# A nanobody against a HicB family antitoxin

The site on this target, a type II toxin-antitoxin system HicB family antitoxin from Gammaproteobacteria, poses a mixed chemical problem. Along a helix and the neighboring strand and loops, acidic and hydroxyl side chains lie close to nonpolar ones. A binder has to cover the greasy surface while giving partners to the polar groups it buries.

None of these binders has been made or tested, so every structure and binding effect is a computed prediction.

Target sequence: MFDPTEYNITIRKVIIDGESVFEATIKELPDVAEYADSYSEAYELAIDTIETAAAMFAQAGKPFPSPYKQEQDYCATPILGYT

Starting nanobody (VHH): QVQLQESGGGLVQAGGSLRLSCAGSGRHFRPLFMAWFRQAPGKEREFVSSIALILNATVYRDSVKGRFTIARDNAANAVYLQMNSLKPEDTAVYYCAAGRREYYYDYWGQGTQVTVSS

Here is the predicted structure of the unmutated complex.
């Protein structure tokens, strides 16, 4: 089942032309960058781009990239009582 | 405000070549599709070519296939149309269009004249 929220979206504040904006990038779609005035808007644009790109690939008859999985399953659990 | 600006139009003899460019400007302008349309005098505007920017997937009207090439410029919000083996029938005002949905273009340029003389 297709779920755009499973994609690896990175949002950070950057300076472009002297103005502070939020940049959203998508690991699975490295040529994509979205810019907005807030974190939530940048996230919404990234989600919209993933949905639109999936439709583009489907119409072209090409498989759409799956969300990248972590290379290693690592759980950093607080260790109580070893002190 | 989003603005599209075409350039590269002009007068050329049949068999010649021209390269049209289209660049978008404006805060947060990030289209996913860009296209070229053209309109000859007394005719309806017609589709020429489009590109889906993420995967560089291109579409051409049949009459220009093999002669015209649409491609992404190095800038994320720019495209060009390389027009080779031009014919008098290619004479038109060429418009750049852009949007975030396939076949639905929110932004249009003012047009650039291409004239192909025999």
């Amino acid at each position: 089942m297709f779920d755009p929220t499973e994609y690896n979206i990175t949002i950070r504040k950057v300076i472009i032309d002297g103005e502070s904006v939020f940049e959203a990038t998508i690991k699975e779609l490295p040529d994509v960058a979205e810019y907005a005035d807030s974190y939530s808007e940048a996230y919404e644009l990234a989600i919209d781009t993933i949905e639109t790109a999936a439709a583009m690939f489907a119409q072209a008859g090409k498989p759409f990239p799956s969300p990248y999985k972590q290379e290693q399953d690592y759980c950093a659990t607080p260790i109580l009582g070893y002190t | 405000q989003v603005q599209l600006q075409e350039s590269g139009g002009g007068l050329v003899q049949a068999g010649g070549s021209l390269r049209l460019s289209c660049a978008g400007s404006g805060r947060h302008f990030r289209p996913l599709f860009m296209a070229w349309f053209r309109q000859a005098p007394g005719k309806e505007r017609e589709f020429v070519s489009s590109i889906a920017l993420i995967l560089n997937a291109t579409v051409y009207r049949d009459s220009v296939k093999g002669r015209f090439t649409i491609a992404r410029d190095n800038a994320a919000n720019a495209v060009y149309l390389q027009m080779n083996s031009l014919k008098p029938e290619d004479t038109a005002v060429y418009y750049c269009a852009a949007g975030r949905r396939e076949y639905y273009y929110d932004y249009w340029g003012q047009g650039t004249q291409v004239t192909v003389s025999s």

Numbering is sequential along each chain, not by an antibody scheme. Each step modifies the best design so far, initially the starting nanobody, and is compared with it.

## Step 1: Arg27His, Ile54Ser, Arg100Leu

Binder Arg27, in CDR1, forms salt bridges with target Glu19 and Asp37. Ile54, in CDR2, rests on target Val32, Ala53 and Met56. Arg100, in CDR3, pairs with target Glu34 and Asp48 and hydrogen-bonds to Thr49.

As for these substitutions, the binder ends up binding worse in the prediction, and they are dropped. No reliable pose emerges. Charge and nonpolar bulk are removed together, so the cause cannot be singled out.

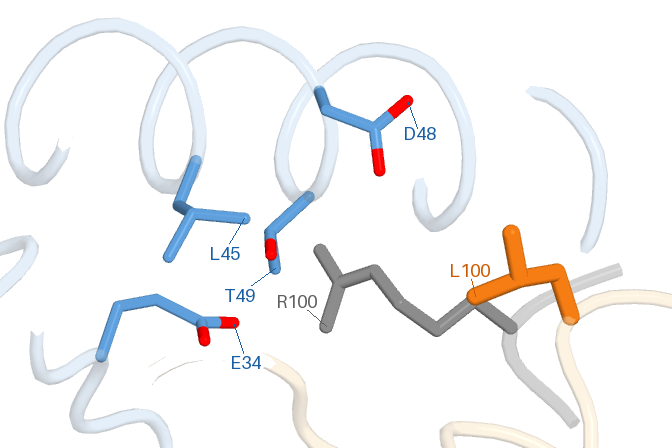
Arg100Leu on the earlier design's pose near target Glu34, Leu45, Asp48 and Thr49, with the old side chain gray, the new one orange and target residues blue. These views use one predicted model apiece and draw its polar contacts as dashes; a bond that most other predictions lack is treated as absent in the text.

## Step 2: Ile54Pro, Leu55Pro, Arg101Leu

Beside Ile54 and its nonpolar patch, binder Leu55 lies against target Met56 and Phe57. Arg101, in CDR3, makes a salt bridge to target Asp48 and a hydrogen bond to Thr52.

The model points to impaired binding, and the set is discarded. The variant cannot be placed with confidence. Consecutive prolines may distort CDR2, and leucine cannot pair with a carboxylate, but these effects are not separated.

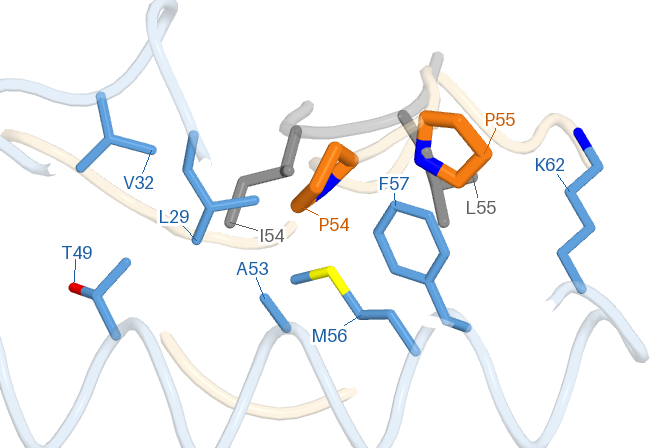
Ile54Pro and Leu55Pro on the earlier design's pose, near target Val32, Ala53, Met56 and Phe57.

## Step 3: Arg100Gln

Binder Arg100, which links target Glu34, Asp48 and Thr49, is now changed alone.

With glutamine in place, the binder is predicted to hold the target more loosely, so arginine stays. The bound geometry is uncertain. Glutamine can donate hydrogen bonds but is shorter and neutral, which suggests that polarity alone does not satisfy this acidic pair.

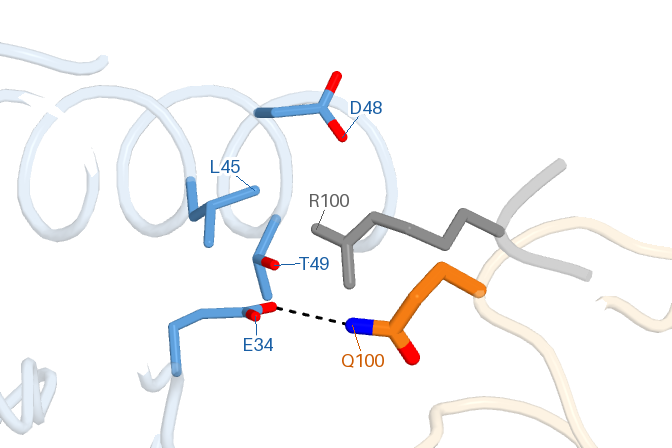
Arg100Gln beside target Glu34, Leu45, Asp48 and Thr49.

## Step 4: Arg27Tyr, Leu32Tyr, Arg101Leu

Binder Leu32, in CDR1, sits on target Thr49, Thr52 and Met56. Arg27 pairs with target Glu19 and Asp37, and Arg101 engages Asp48 and Thr52.

Predicted affinity for this combination is compromised, and it is set aside. There is no dependable pose. Tyrosine might crowd the helix at position 32, although the lost charges could equally be responsible.

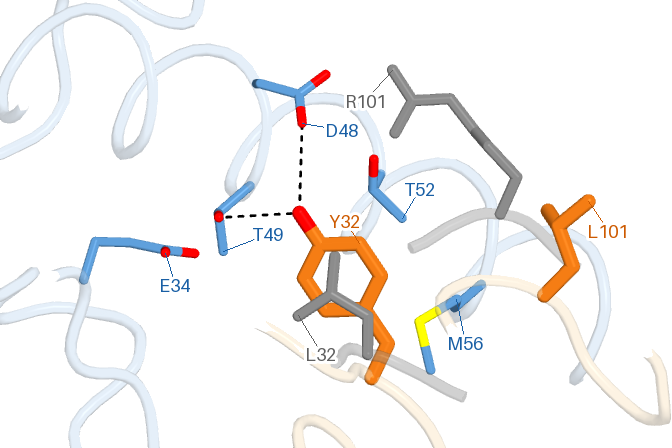
Leu32Tyr and Arg101Leu near target Glu34, Asp48, Thr49, Thr52 and Met56.

## Step 5: Arg101Met

Binder Arg101, the partner of target Asp48 and Thr52, is replaced on its own.

As for Arg101Met, the modelled binder ends up binding worse, and Arg101 is retained. The model settles on no clear arrangement. Methionine keeps a long, flexible chain, so the missing feature is probably the charged, hydrogen-donating guanidinium group.

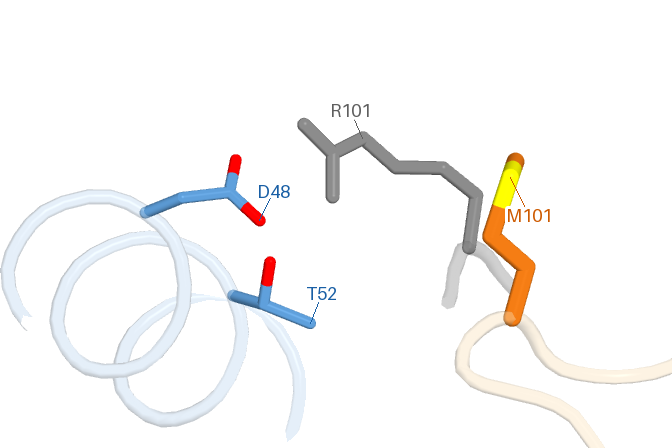
Arg101Met beside target Asp48 and Thr52.

## Step 6: Arg100Tyr

An aromatic ring replaces binder Arg100, the contact for target Glu34, Asp48 and Thr49.

Model output for Arg100Tyr indicates impaired binding, and the substitution is rejected. No trustworthy complex results. A phenolic hydroxyl can hydrogen-bond to a carboxylate, but presumably cannot make up for a positive charge between two acids.

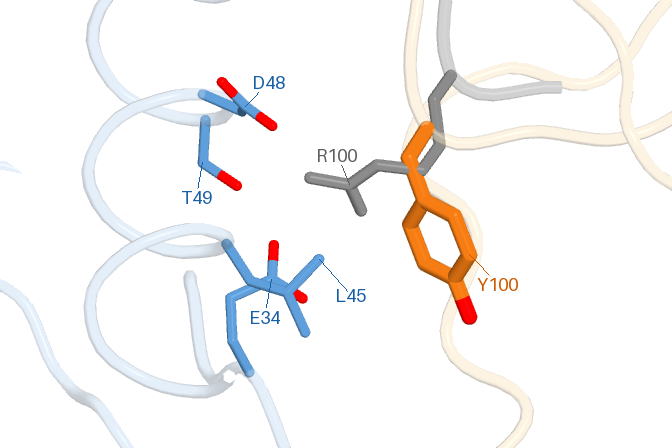
Arg100Tyr beside target Glu34, Leu45, Asp48 and Thr49.

## Step 7: Arg27Met

Binder Arg27, salt-bridged to target Glu19 and Asp37, is changed by itself.

The Arg27Met variant is expected to bind about as before, and the starting design remains the best so far. Met27 only grazes target Tyr35. The lost salt bridges seem to contribute little here, perhaps because water competes for them.

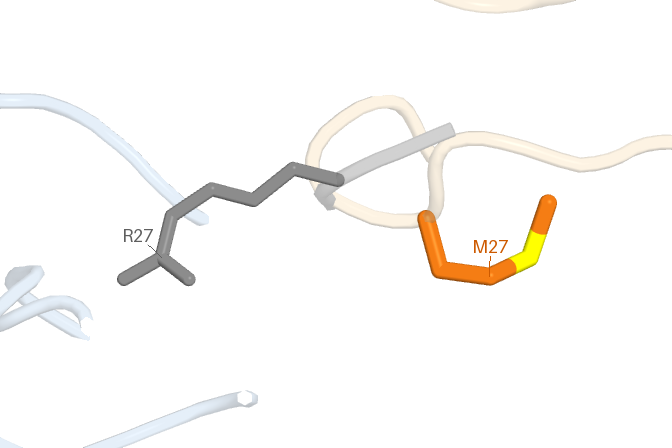
Arg27Met with the old binder laid onto the new pose, and no target residue near enough to draw.

## Step 8: Arg100Trp

Tryptophan takes the place of binder Arg100 at target Glu34, Asp48 and Thr49.

Computed affinity for Arg100Trp is compromised, so it is not kept. Its placement on the target is unresolved. The indole offers a broad surface and an NH donor, but like leucine, glutamine and tyrosine it is uncharged, which is the likely shared shortcoming.

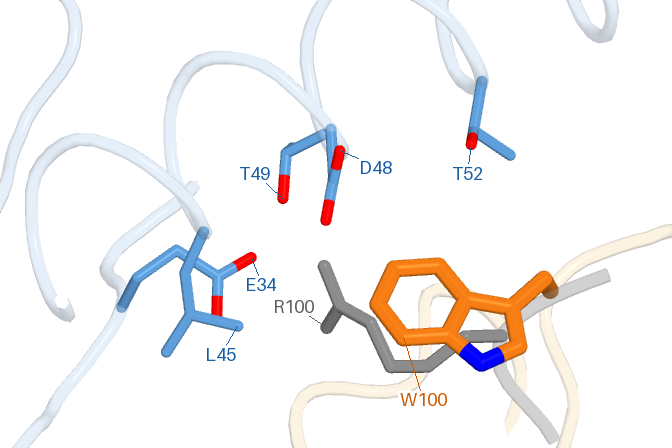
Arg100Trp among target Glu34, Leu45, Asp48, Thr49 and Thr52.

## Step 9: Arg30Met, Phe33Thr

In CDR1, binder Arg30 hydrogen-bonds to the backbone of target Ala33 and leans on Tyr35, while Phe33 covers target Thr52 and Met56.

As for this pair, the binder ends up with about the same predicted binding, and neither substitution is carried forward. Met30 rests on target Ala33, and Thr33 just brushes Met56. Binder Ala52 and Ile54 lose Met56, while Ile54 gains target Leu29. Both changes may be tolerated, or a gain may offset a loss.

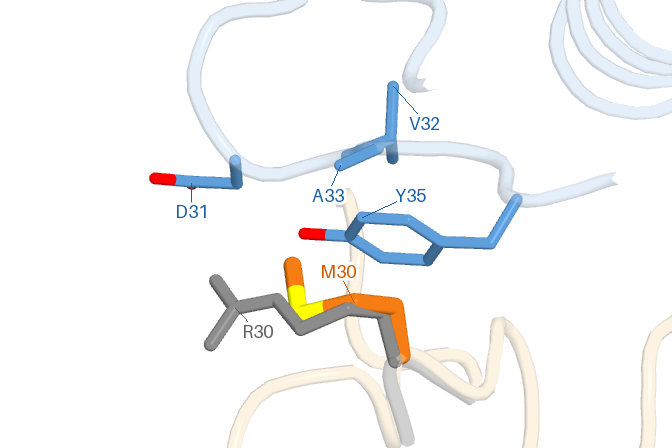
Arg30Met near target Asp31, Val32, Ala33 and Tyr35, with the old binder laid onto the new pose.

## Step 10: Leu55Lys, Arg100Tyr

Binder Leu55 contacts target Met56 and Phe57, and Arg100 holds Glu34, Asp48 and Thr49.

The model gives impaired binding for the pair, which is dropped. No convincing pose is found. Arg100Tyr alone already has this effect, so little is learned about lysine beside the nonpolar patch.

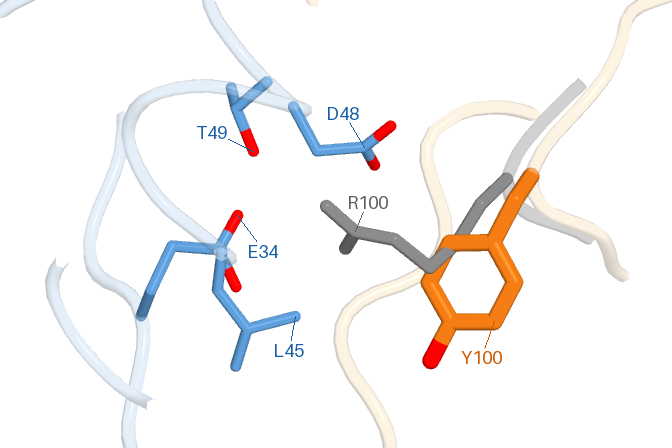
Arg100Tyr on the earlier design's pose, near target Glu34, Leu45, Asp48 and Thr49.

## Step 11: Leu53His

Binder Leu53, in CDR2, has no persistent contact with the target.

With Leu53His, the binder is predicted to bind more tightly, and this becomes the best design so far. His53 hydrogen-bonds to the backbone of target Asp31 and lies against Val32. Binder Ile54 gains target Phe57, while Arg30 loses its bond to Ala33 and Leu55 leaves Met56. The imidazole probably helps by pairing with a loop backbone group, which leucine's side chain cannot do.

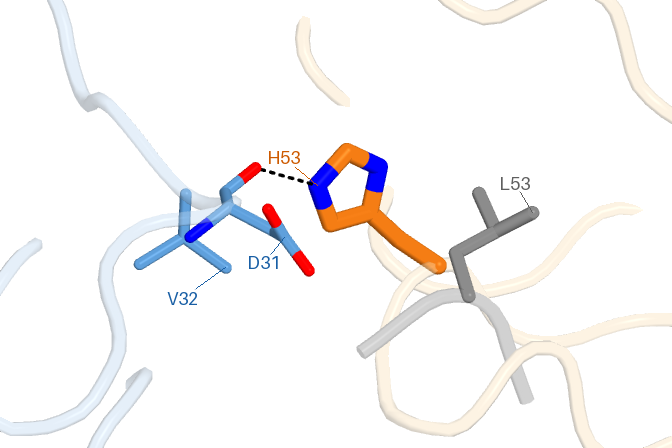
Leu53His beside target Asp31 and Val32.

## Step 12: Phe33Tyr, Arg100Tyr

Binder Phe33 lies over target Thr52 and Met56. In the His53 design, Arg100 touches target Leu45 and hydrogen-bonds to its backbone, besides engaging Glu34, Asp48 and Thr49.

Predicted affinity for the pair is severely compromised, and the His53 design stands. The variant has no reliable pose. Losing the Arg100 network is a plausible cause, and the effect of the added hydroxyl at position 33 remains unknown.

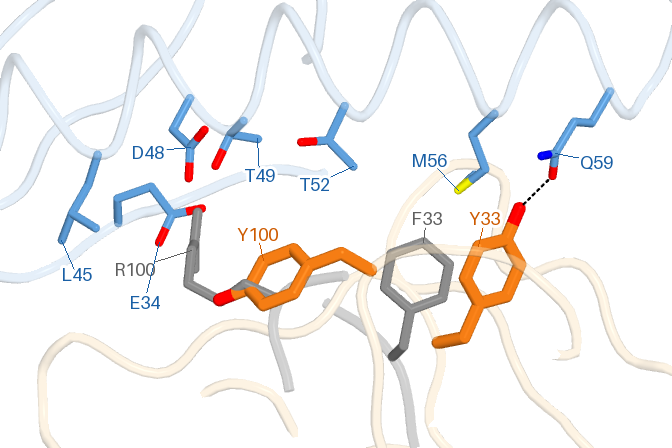
Arg100Tyr and Phe33Tyr near target Glu34, Asp48, Thr49, Thr52 and Met56.

## Step 13: Arg27Ser, Ile54Pro

Binder Arg27 pairs with target Glu19 and Asp37, and Ile54 now contacts Ala53, Met56 and Phe57.

As for these substitutions, the binder ends up binding better in the model, and both are carried forward. Ser27 touches target Ile16 and hydrogen-bonds to Glu19. Pro54 sits on target Val32, Ala53 and Met56, and binder Leu55 regains Met56. Proline may steady CDR2 while preserving nonpolar contact, though either substitution could account for the gain. Its presence here suggests that step 2 suffered from its other changes.

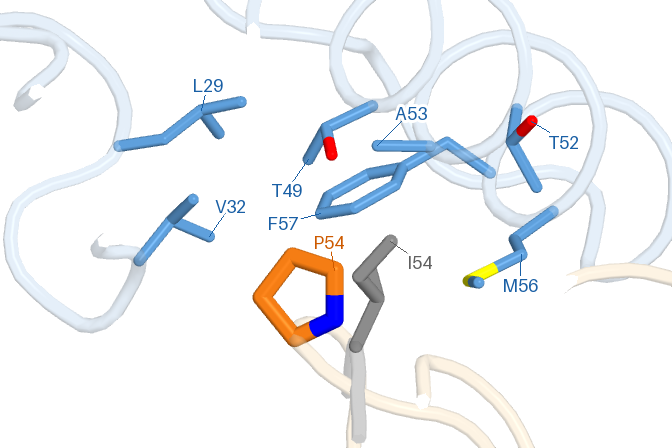
Ile54Pro among target Leu29, Val32, Ala53, Met56 and Phe57.

## Step 14: Arg101Thr

Binder Arg101 still pairs with target Asp48 and hydrogen-bonds to Thr52.

Model output for Arg101Thr shows greatly impaired binding, so arginine stays. No pose can be trusted. Neither the small, polar threonine nor the longer methionine stands in for arginine, consistent with a need for a positive group that reaches Asp48.

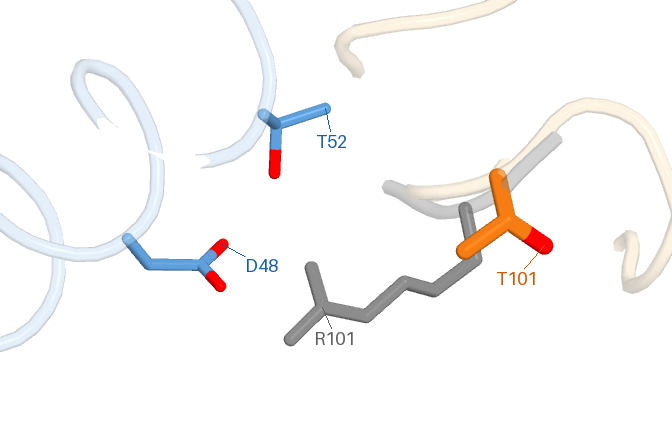
Arg101Thr on the earlier design's pose, beside target Asp48 and Thr52.

## Step 15: Ser27Arg, Ala52Ser, Asn56Gly

Binder Ser27 contacts target Ile16 and Glu19. In CDR2, Ala52 touches target Met56, while Asn56 has no lasting contact.

With these substitutions, the binder is expected to bind far more tightly, making this the best design so far. Arg27 restores the salt bridges to target Glu19 and Asp37, Ser52 stays on Met56, and Gly56 has no steady partner. Binder Phe33 loses target Thr52, and Arg100 no longer packs against Leu45.

The contacts do not explain so large a gain, since removing those salt bridges made little difference in step 7. Serine and glycine may ease the CDR2 conformation, but no substitution is isolated.

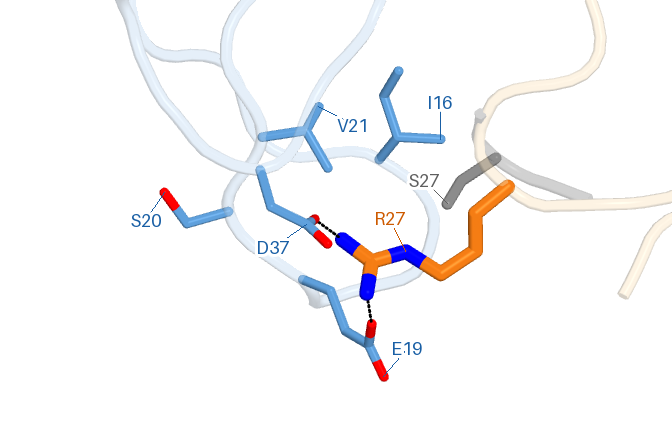
Ser27Arg near target Ile16, Glu19, Ser20, Val21 and Asp37.

## Step 16: Arg30Ile

Binder Arg30 leans on target Tyr35, without its original backbone hydrogen bond.

Predicted affinity for Arg30Ile is improved, and it is kept. Ile30 rests on target Ala33, and binder Leu55 gains target Lys62. Binder His28 loses target Ala36 and its hydrogen bond to Asp37, and Pro54 loses Ala53. A compact nonpolar group may suit Ala33 better than an arginine that no longer bonds there. Methionine reached the same residue in step 9 without a net gain, but alongside Phe33Thr and in a different background.

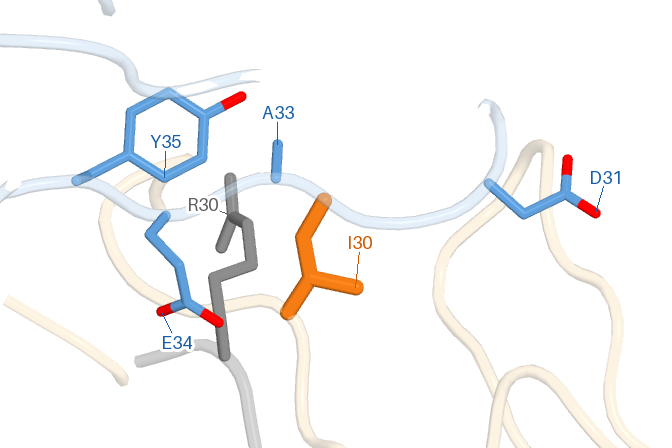
Arg30Ile beside target Asp31, Ala33, Glu34 and Tyr35.

## The resulting design

The best design overall carries Arg30Ile, Ala52Ser, Leu53His, Ile54Pro and Asn56Gly. It is predicted to bind far better than the starting nanobody, with a confidently modelled interface.

Final sequence: QVQLQESGGGLVQAGGSLRLSCAGSGRHFIPLFMAWFRQAPGKEREFVSSISHPLGATVYRDSVKGRFTIARDNAANAVYLQMNSLKPEDTAVYYCAAGRREYYYDYWGQGTQVTVSS

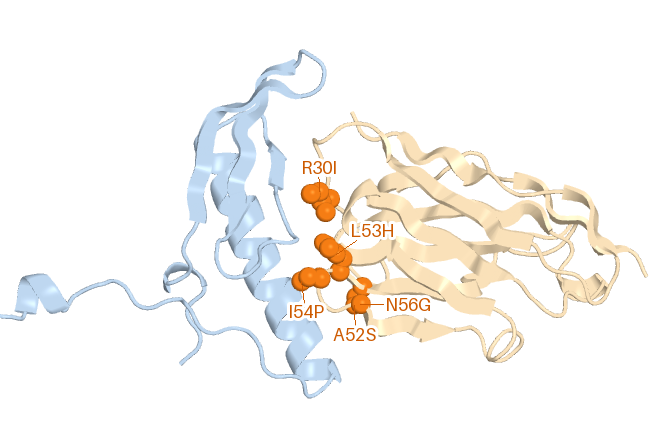
The whole final complex, with the target pale blue, the binder pale orange and side chains that differ from the start as orange spheres.

## What this target wants

Above all, the predictions favor arginine at binder positions 100 and 101. Arg100 engages target Glu34, Asp48, Thr49 and the Leu45 backbone, while Arg101 holds Asp48 and Thr52.

They also favor nonpolar cover beside this acidic site: binder Leu32 on target Thr49 and Thr52, Phe33 on Met56, Pro54 on Val32, and Leu55 on Met56, Phe57 and Lys62. A small residue at binder position 52 fits against Met56. Support for these choices, and for Gly56, comes only from contacts or combined substitutions.

Along target residues 31 to 33, single substitutions support binder His53 as a backbone hydrogen-bond partner for Asp31 and Ile30 as a nonpolar contact for Ala33. Binder position 27 appears more permissive, and in the final model Arg27 simply joins His28 against target Tyr35.

The main thing to avoid is an uncharged residue at binder position 100 or 101. Whether aliphatic, polar or aromatic, every such replacement tried comes with weaker predicted binding.